Shaping a nanobody to fit a bacterial RelE/ParE family toxin

This site on a type II toxin-antitoxin system RelE/ParE family toxin poses a mixed chemical problem. A binder must cover greasy helical side chains, accommodate the charges among them, and meet the backbone of a neighbouring strand. Every structure and effect described here is computed rather than measured.

Target sequence: MHKYTVRIADSVVKKLSKLPTDVENKIVISIESLIHNPRPHGCKKLKARDGYRVRVGDYRIIYQIIDNILTVLVLDIGHRKDIYQ

Starting nanobody: QVQLVQSGGGLVQAGGSLRLSCAASVRKFRFSIMGWYRQAPGKQRELVADILFSGDAYYADSGKGRFTISRDNAKNTVYLQMNRLKPEDTAVYYCHADMAALGEPDAWGQGTQVTVSS

In silico complex, binder last:
């Protein structure tokens, strides 16, 4: 039984397909873990916008949590130098 | 337009093994949660196992330790290896694709009969 539903933005799916397989796999594992726990160790609430981030190597995943419908929206991924906090 | 095509069922004696296969025609199979359900006569359809994007699997108690779900994302295929089969495992087995991560409706396979004789 899965606690949350994850919805992945089309732009994120496209970005993932362009990454090296080992990097893509690590990011997908991190997204998958949000199904069980949307606030894992190391997640941080964003200061300037609504949402959260988690780090996966040199990449960050930007997502929102909608607790009342048990949904996680994965909005962006990118290299840590390219994503503004 | 999404199709799940199942194969691999049949008749087997108790203690035997079967491997079910389900080939999916989906745009981004990697982001589907794949699963197997079963329905015995007079009973409700029940989850047997499911498997997340990267292979993290959950098993219902009825098959835990005997059944193994796996996925091959290169072939868009999910498998259920069933070992040490019991007559109680007799049911129609259904493949299921949960594509909520892509914002798409879920899909079901046509069903495969598994019959385990004593």
């Amino acid at each position: 039984m899965h606690k949350y539903t994850v919805r992945i933005a089309d732009s994120v799916v496209k970005k993932l397909s362009k990454l090296p397989t080992d990097v893509e796999n690590k990011i997908v594992i991190s997204i998958e873990s949000l199904i069980h726990n949307p606030r894992p160790h190391g997640c941080k609430k964003l200061k300037a916008r609504d949402g959260y981030r988690v780090r996966v190597g040199d990449y960050r995943i930007i997502y929102q949590i909608i607790d009342n419908i048990l949904t996680v929206l994965v909005l962006d991924i990118g290299h840590r130098k390219d994503i503004y906090q | 337009q999404v199709q799940l095509v199942q194969s691999g069922g049949g008749l087997v004696q108790a203690g035997g093994s079967l491997r079910l296969s389900c080939a999916a025609s989906v745009r981004k199979f990697r982001f589907s949660i794949m699963g197997w359900y079963r329905q015995a006569p007079g009973k409700q359809r029940e989850l047997v196992a499911d498997i997340l994007f990267s292979g993290d699997a959950y098993y219902a108690d009825s098959g835990k330790g005997r059944f193994t779900i796996s996925r091959d994302n290169a072939k868009n295929t999910v498998y259920l290896q069933m070992n040490r089969l019991k007559p109680e495992d007799t049911a129609v087995y259904y493949c299921h694709a949960d594509m909520a991560a892509l914002g798409e409706p879920d899909a079901w396979g046509q069903g495969t009969q598994v019959t385990v004789s004593s």

Numbering runs sequentially along each chain, without an antibody scheme. Substitutions always belong to the nanobody, and each round is compared with the working design, the best so far.

Round 1. In CDR1, Arg30 forms a salt bridge with target Glu24 and a hydrogen bond with Asn25. In CDR2, Phe53 lies against target Val28, Glu32 and Ile35. Would R30I/F53G disrupt binding?

Result: Yes, predicted binding weakens. Ile30 reaches target Val28 but drops both polar links, while Gly53 keeps only a backbone hydrogen bond to Glu32. Either loss could be responsible.

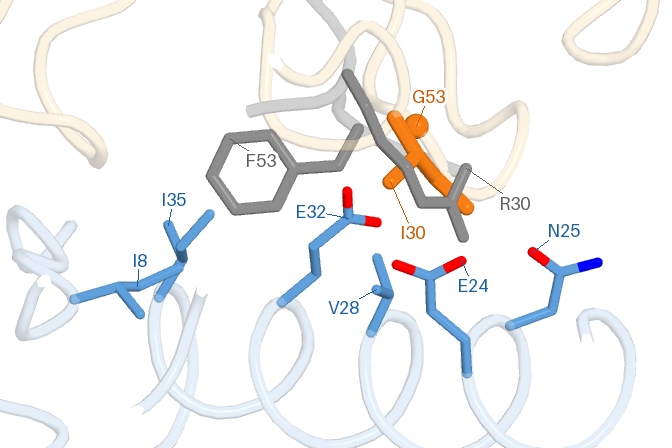
R30I/F53G near target Glu24, Val28 and Glu32, with old side chains gray, new ones orange and target residues blue. Here and below, any dashes link polar atoms that lie close in one sampled model; only those that persist from model to model count as bonds in the text.

Round 2. Arg30 pairs with target Glu24, and Ala100 in CDR3 grazes the target strand from Thr5 to Arg7. Should R30Y/A100D leave binding intact or change it?

Result: Change it, much for the worse in the prediction. No reliable pose emerges, though losing the positive charge beside Glu24 is a plausible cause.

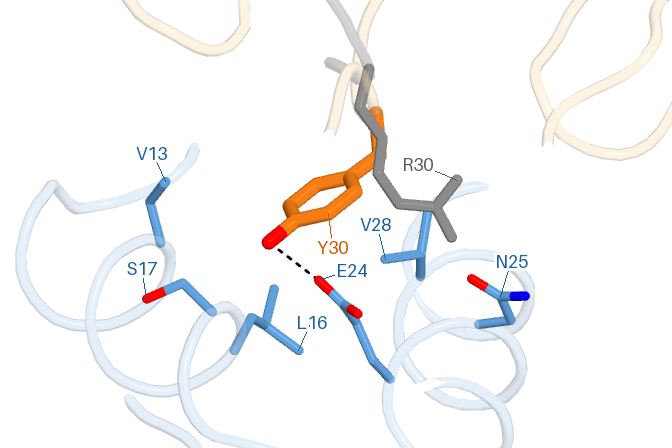
R30Y near target Glu24, Asn25 and Val28.

Round 3. Tyr58 in CDR2 brushes target Met1, and Gly103 in CDR3 brushes target Arg7. What is the impact of Y58T/G103L?

Result: Strongly negative, the prediction suggests, with no dependable placement. Such light contacts do not explain this, although glycine may permit a loop shape that leucine resists.

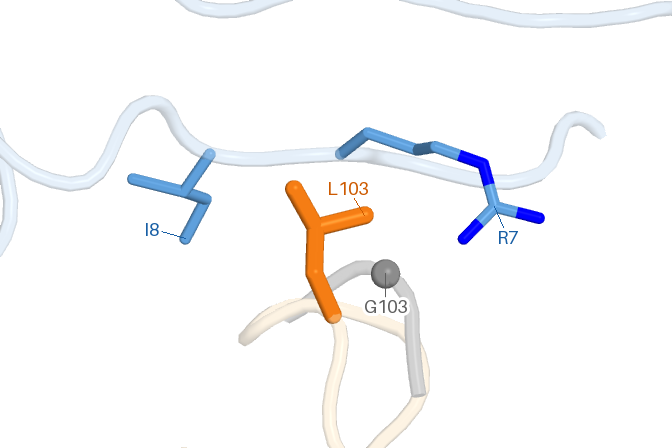
G103L beside target Arg7 and Ile8.

Round 4. Phe53 covers target Val28 and Ile35. Ala101 rests on target Ile8 and makes backbone hydrogen bonds with Val6 and Ile8. What happens to binding with F53K/A101V?

Result: Predicted binding falls sharply, and the pose is uncertain. Lysine probably suits the greasy helical patch poorly, but valine's share cannot be separated.

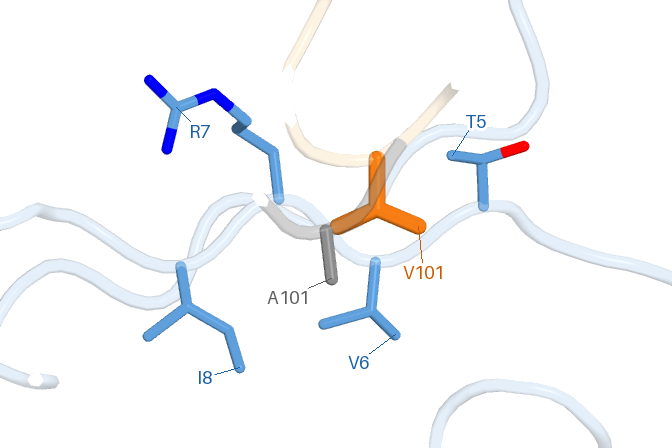
A101V laid onto the earlier design's pose, beside target Val6 and Ile8.

Round 5. Ser54 hydrogen-bonds through the backbone with target Glu32, and Gly103 skims target Arg7. Is S54V/G103D predicted to bind more strongly?

Result: No, it appears far weaker. Val54 adds packing against target Val28, Ile29 and Glu32, and Asp103 forms a salt bridge with Arg7. These attractive-looking contacts leave the decline unexplained.

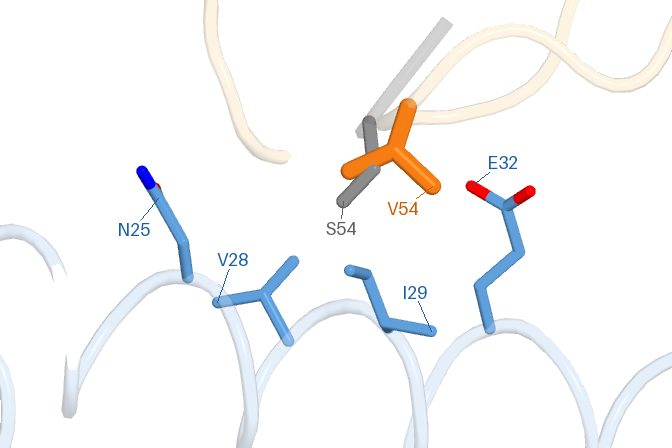
S54V near target Val28, Ile29 and Glu32.

Round 6. Arg30 engages target Glu24 and Asn25, while Ala101 lies along the target strand. Gain, loss or no change from R30K/A101N?

Result: A large predicted loss, without a trustworthy pose. Lysine preserves the charge, so suspicion falls more on polar asparagine beside target Ile8.

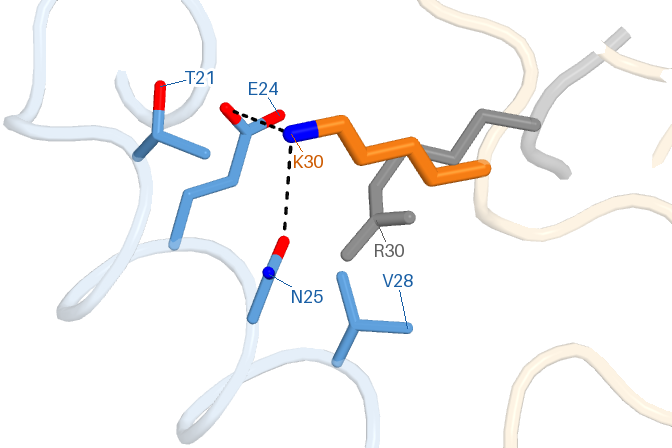
R30K near target Glu24 and Asn25.

Round 7. Phe53 sits on target Val28, Glu32 and Ile35, with Ser54 also meeting Glu32. Would F53W/S54E disrupt binding?

Result: Yes, modelled binding declines. Trp53 reaches target Val6, Ile8 and Ile31, and Glu54 touches Ile29 and Glu32. The nanobody's Lys28 and Phe31 lose target Val13, so the added bulk may displace CDR1.

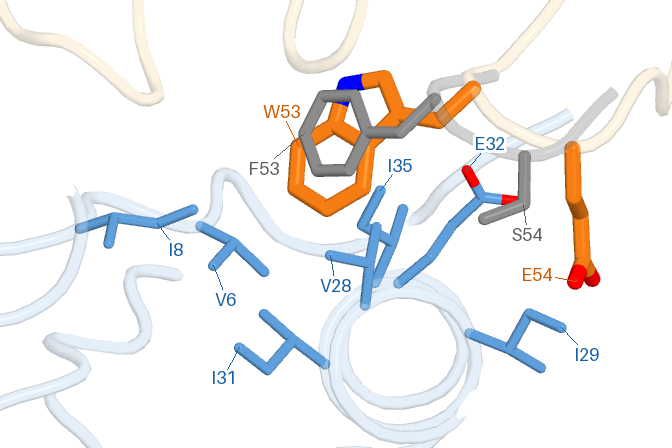
F53W/S54E among target Val6, Ile8, Ile29, Ile31 and Glu32.

Round 8. Beside Arg30 and its link to target Glu24, Phe31 nestles among target Ile8, Val13, Leu16 and Val28. Should R30K/F31L leave binding intact or change it?

Result: Change it, for the better as computed, and this becomes the working design. Lys30 keeps both polar links and also packs against Glu24. Leu31 retains all the partners except Leu16. The nanobody's Arg27 gains a salt bridge with target Asp10, while Lys28 trades target Val13 for Ser17 and Glu24. The smaller pair may let CDR1 settle closer to these polar groups.

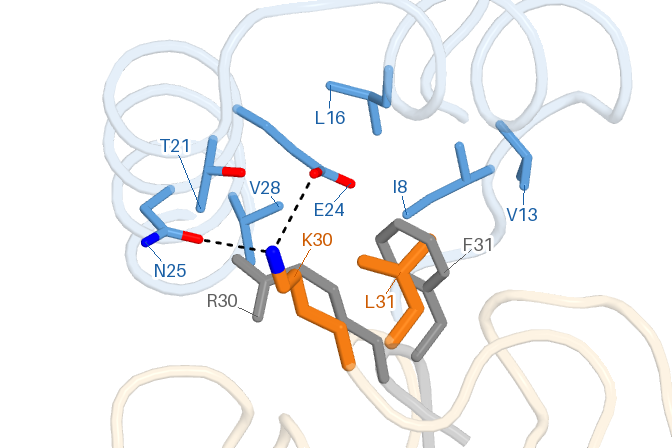
R30K/F31L near target Ile8, Val13, Leu16, Glu24 and Val28.

Round 9. Leu52 now leans on target His2 and Glu32, and Phe53 on target Val28 and Glu32. How would you describe the impact of L52E/F53S?

Result: Most likely very negative, with no credible pose predicted. Two hydrophobic side chains disappear, and Glu52 may repel target Glu32.

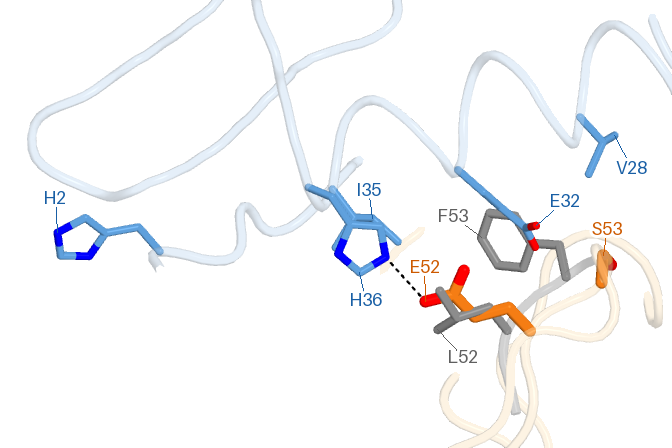
L52E/F53S near target His2, Val28 and Glu32.

Round 10. Lys28 bonds with target Ser17 and Glu24, and Leu102 in CDR3 contacts target Val13. What happens with K28H/L102I?

Result: Predicted binding decreases. His28 swaps its polar partners for target Val13, Ile102 only skims target Arg7 and Val13, and Arg27 loses target Asp10. A thinner CDR1 charge network is a likely contributor.

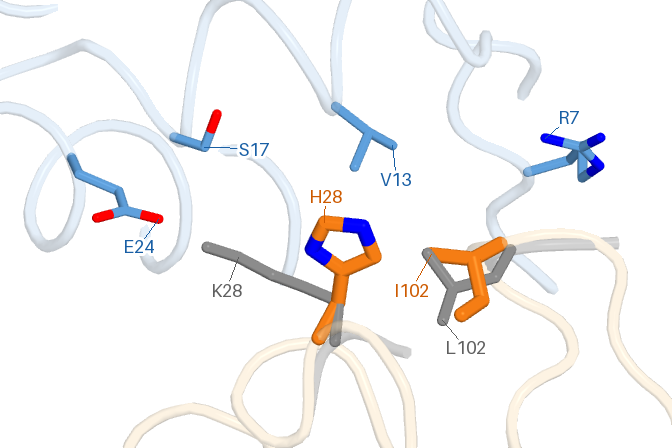
K28H/L102I near target Arg7, Val13, Ser17 and Glu24.

Round 11. Leu52 touches target His2 and Glu32, and Ala101 pairs with the target backbone at Val6 and Ile8. Is L52Q/A101D predicted to bind more strongly?

Result: No, it appears much weaker and finds no convincing pose. Both positions turn polar, and burying aspartate against Ile8 could be especially costly.

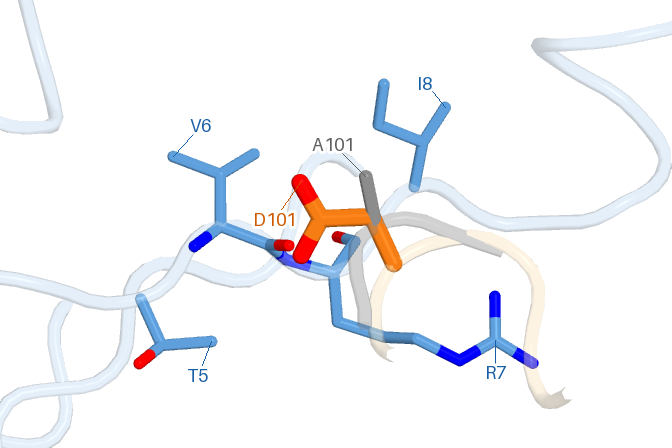
A101D laid onto the earlier design's pose, beside target Val6 and Ile8.

Round 12. Lys30 holds target Glu24 and Asn25, while Leu52 spans target His2 and Glu32. Gain, loss or no change from K30R/L52I?

Result: A large computed loss. Arg30 keeps both polar links, but Ile52 loses His2, and Arg27 and Lys28 give up their polar partners. New contacts from Phe53 and Asp56 do not compensate. Even conservative substitutions can apparently reseat the loops.

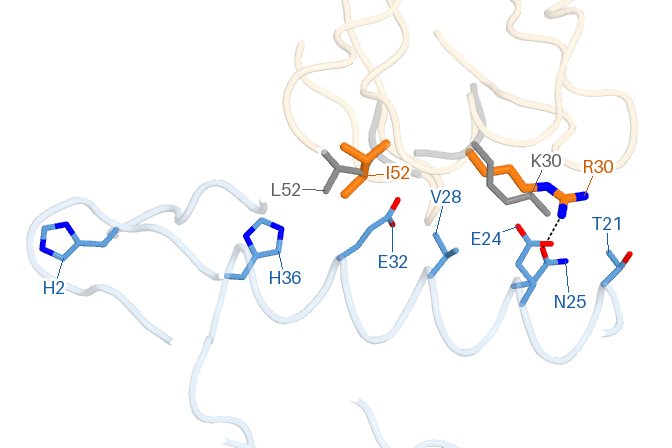
K30R/L52I near target His2, Glu24, Asn25 and Glu32.

Round 13. Again Lys30 faces target Glu24, and Leu52 faces target His2 and Glu32. Would K30F/L52N disrupt binding?

Result: Yes, severely in the prediction, leaving the pose unresolved. Removing a salt bridge and a hydrophobic contact together probably costs too much.

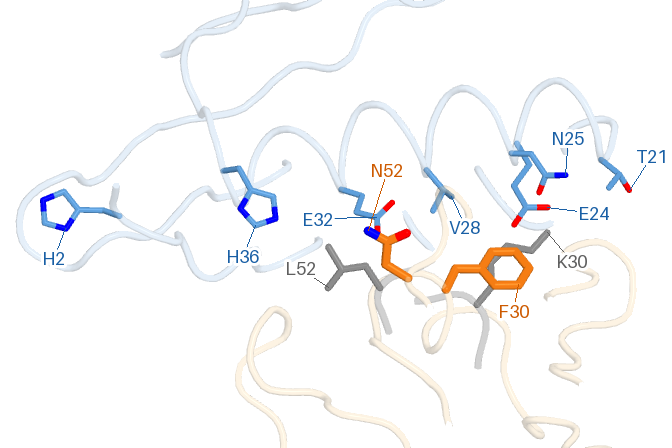
K30F/L52N near target His2, Glu24 and Glu32.

Round 14. Ala101 is hydrogen-bonded to the target backbone at Val6 and Ile8, and Leu102 rests on target Val13. Should A101I/L102V leave binding intact or change it?

Result: Change it, for the better as predicted, and both substitutions join the working design. Ile101 takes over Val13, and Val102 packs against target Arg7 and Ile8. Ala100 and Val102 now make the backbone bonds to Ile8, and Asp98 gains a salt bridge with Arg7. CDR3 seems to slide along the strand into a better fit, which neither substitution can claim alone.

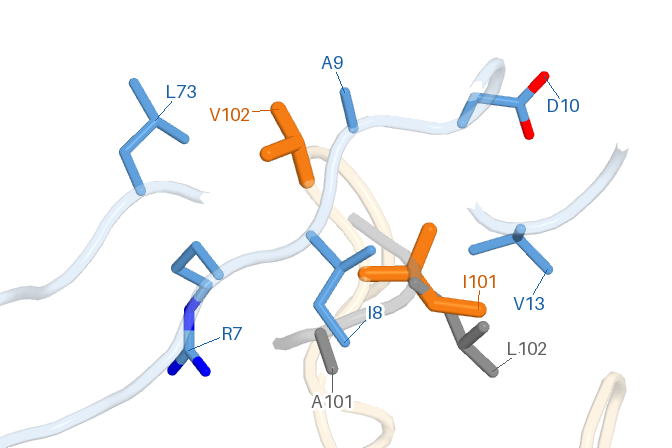
A101I/L102V near target Arg7, Ile8 and Val13, with the old binder laid onto the new pose.

Round 15. Arg27 pairs with target Asp10, and Ser54 hydrogen-bonds with target Glu32. What impact does R27H/S54K have?

Result: Most likely a strongly negative one, as no firm pose is predicted. Histidine probably cannot sustain the salt bridge, and lysine may be too long to replace serine.

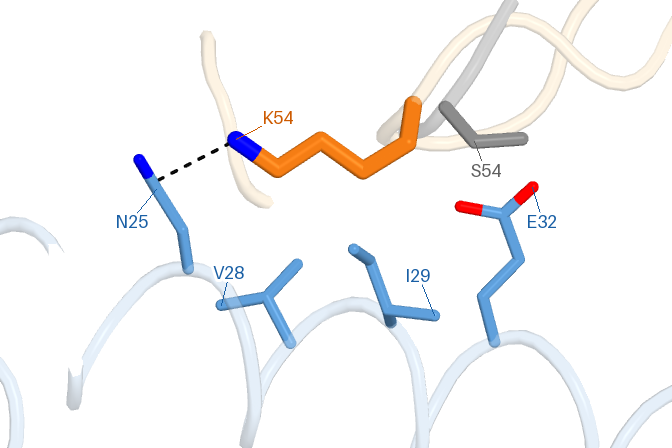
S54K near target Ile29 and Glu32.

Round 16. Asp56 in CDR2 hydrogen-bonds with target His36, close to the like charge of target Glu32. Met99 in CDR3 has no lasting target contact. What happens with D56E/M99S?

Result: Predicted binding increases, and the working design takes both substitutions. Glu56 keeps the same neighbours, and Ser99 grazes target Arg7. Asp50 gains packing on target His2, and Ala100 on target Ile8. The loops may seat more snugly, though the contacts do not reveal which substitution helps.

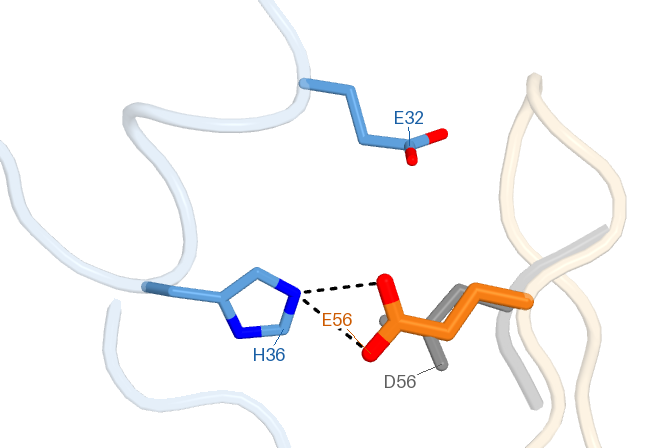
D56E beside target Glu32 and His36.

Round 17. Tyr58 now packs against target Met1, and Ile101 against target Val13. Is Y58H/I101G predicted to bind more strongly?

Result: No, it appears far weaker. His58 only brushes Met1, and Gly101 leaves Val13, merely grazing target Ile8. Lys28 loses target Ser17, and Asp50 loses target His2. Reduced packing at both ends plausibly loosens the interface.

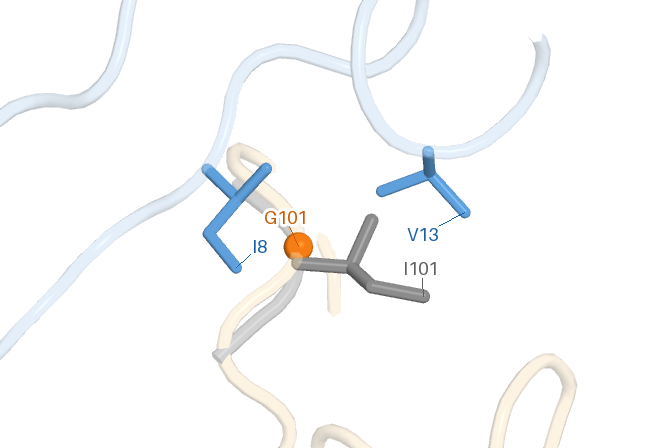
I101G near target Ile8 and Val13.

The best design is that of round 16, carrying R30K/F31L/D56E/M99S/A101I/L102V. It is predicted to bind far better than the start, with a confidently modelled interface.

Final nanobody: QVQLVQSGGGLVQAGGSLRLSCAASVRKFKLSIMGWYRQAPGKQRELVADILFSGEAYYADSGKGRFTISRDNAKNTVYLQMNRLKPEDTAVYYCHADSAIVGEPDAWGQGTQVTVSS

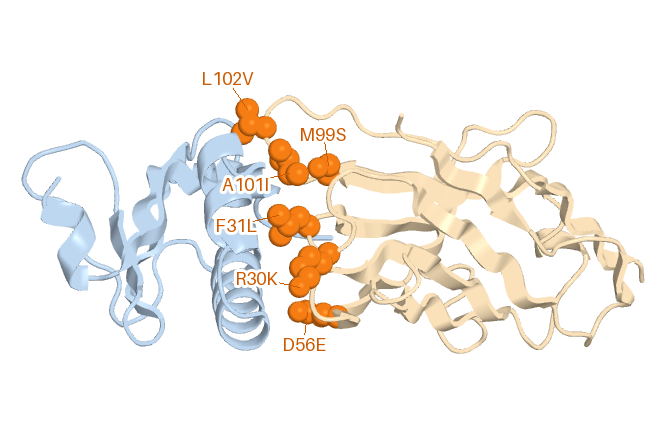
The final complex, with the target pale blue, the nanobody pale orange and side chains differing from the start as orange spheres.

Since substitutions came in pairs, preferences at single positions remain inferences. In CDR1, the predictions favor positive Arg27, Lys28 and Lys30 facing target Asp10 and Glu24, with hydrophobic Leu31 among target Ile8, Val13 and Val28. In CDR2, they favor Leu52, Phe53 and small Ser54 around target Glu32, acidic Glu56 at target His36, and Tyr58 on target Met1. In CDR3, they favor Ala100 and Val102 pairing with the backbone of target Ile8, Ile101 covering target Val13, and Asp98 meeting target Arg7.

The predictions argue against removing CDR1's positive charges, putting polar groups at nanobody positions 52, 53 or 101, enlarging Ser54, or replacing Gly103. An extra contact is no guarantee of improvement when the loops must all fit together.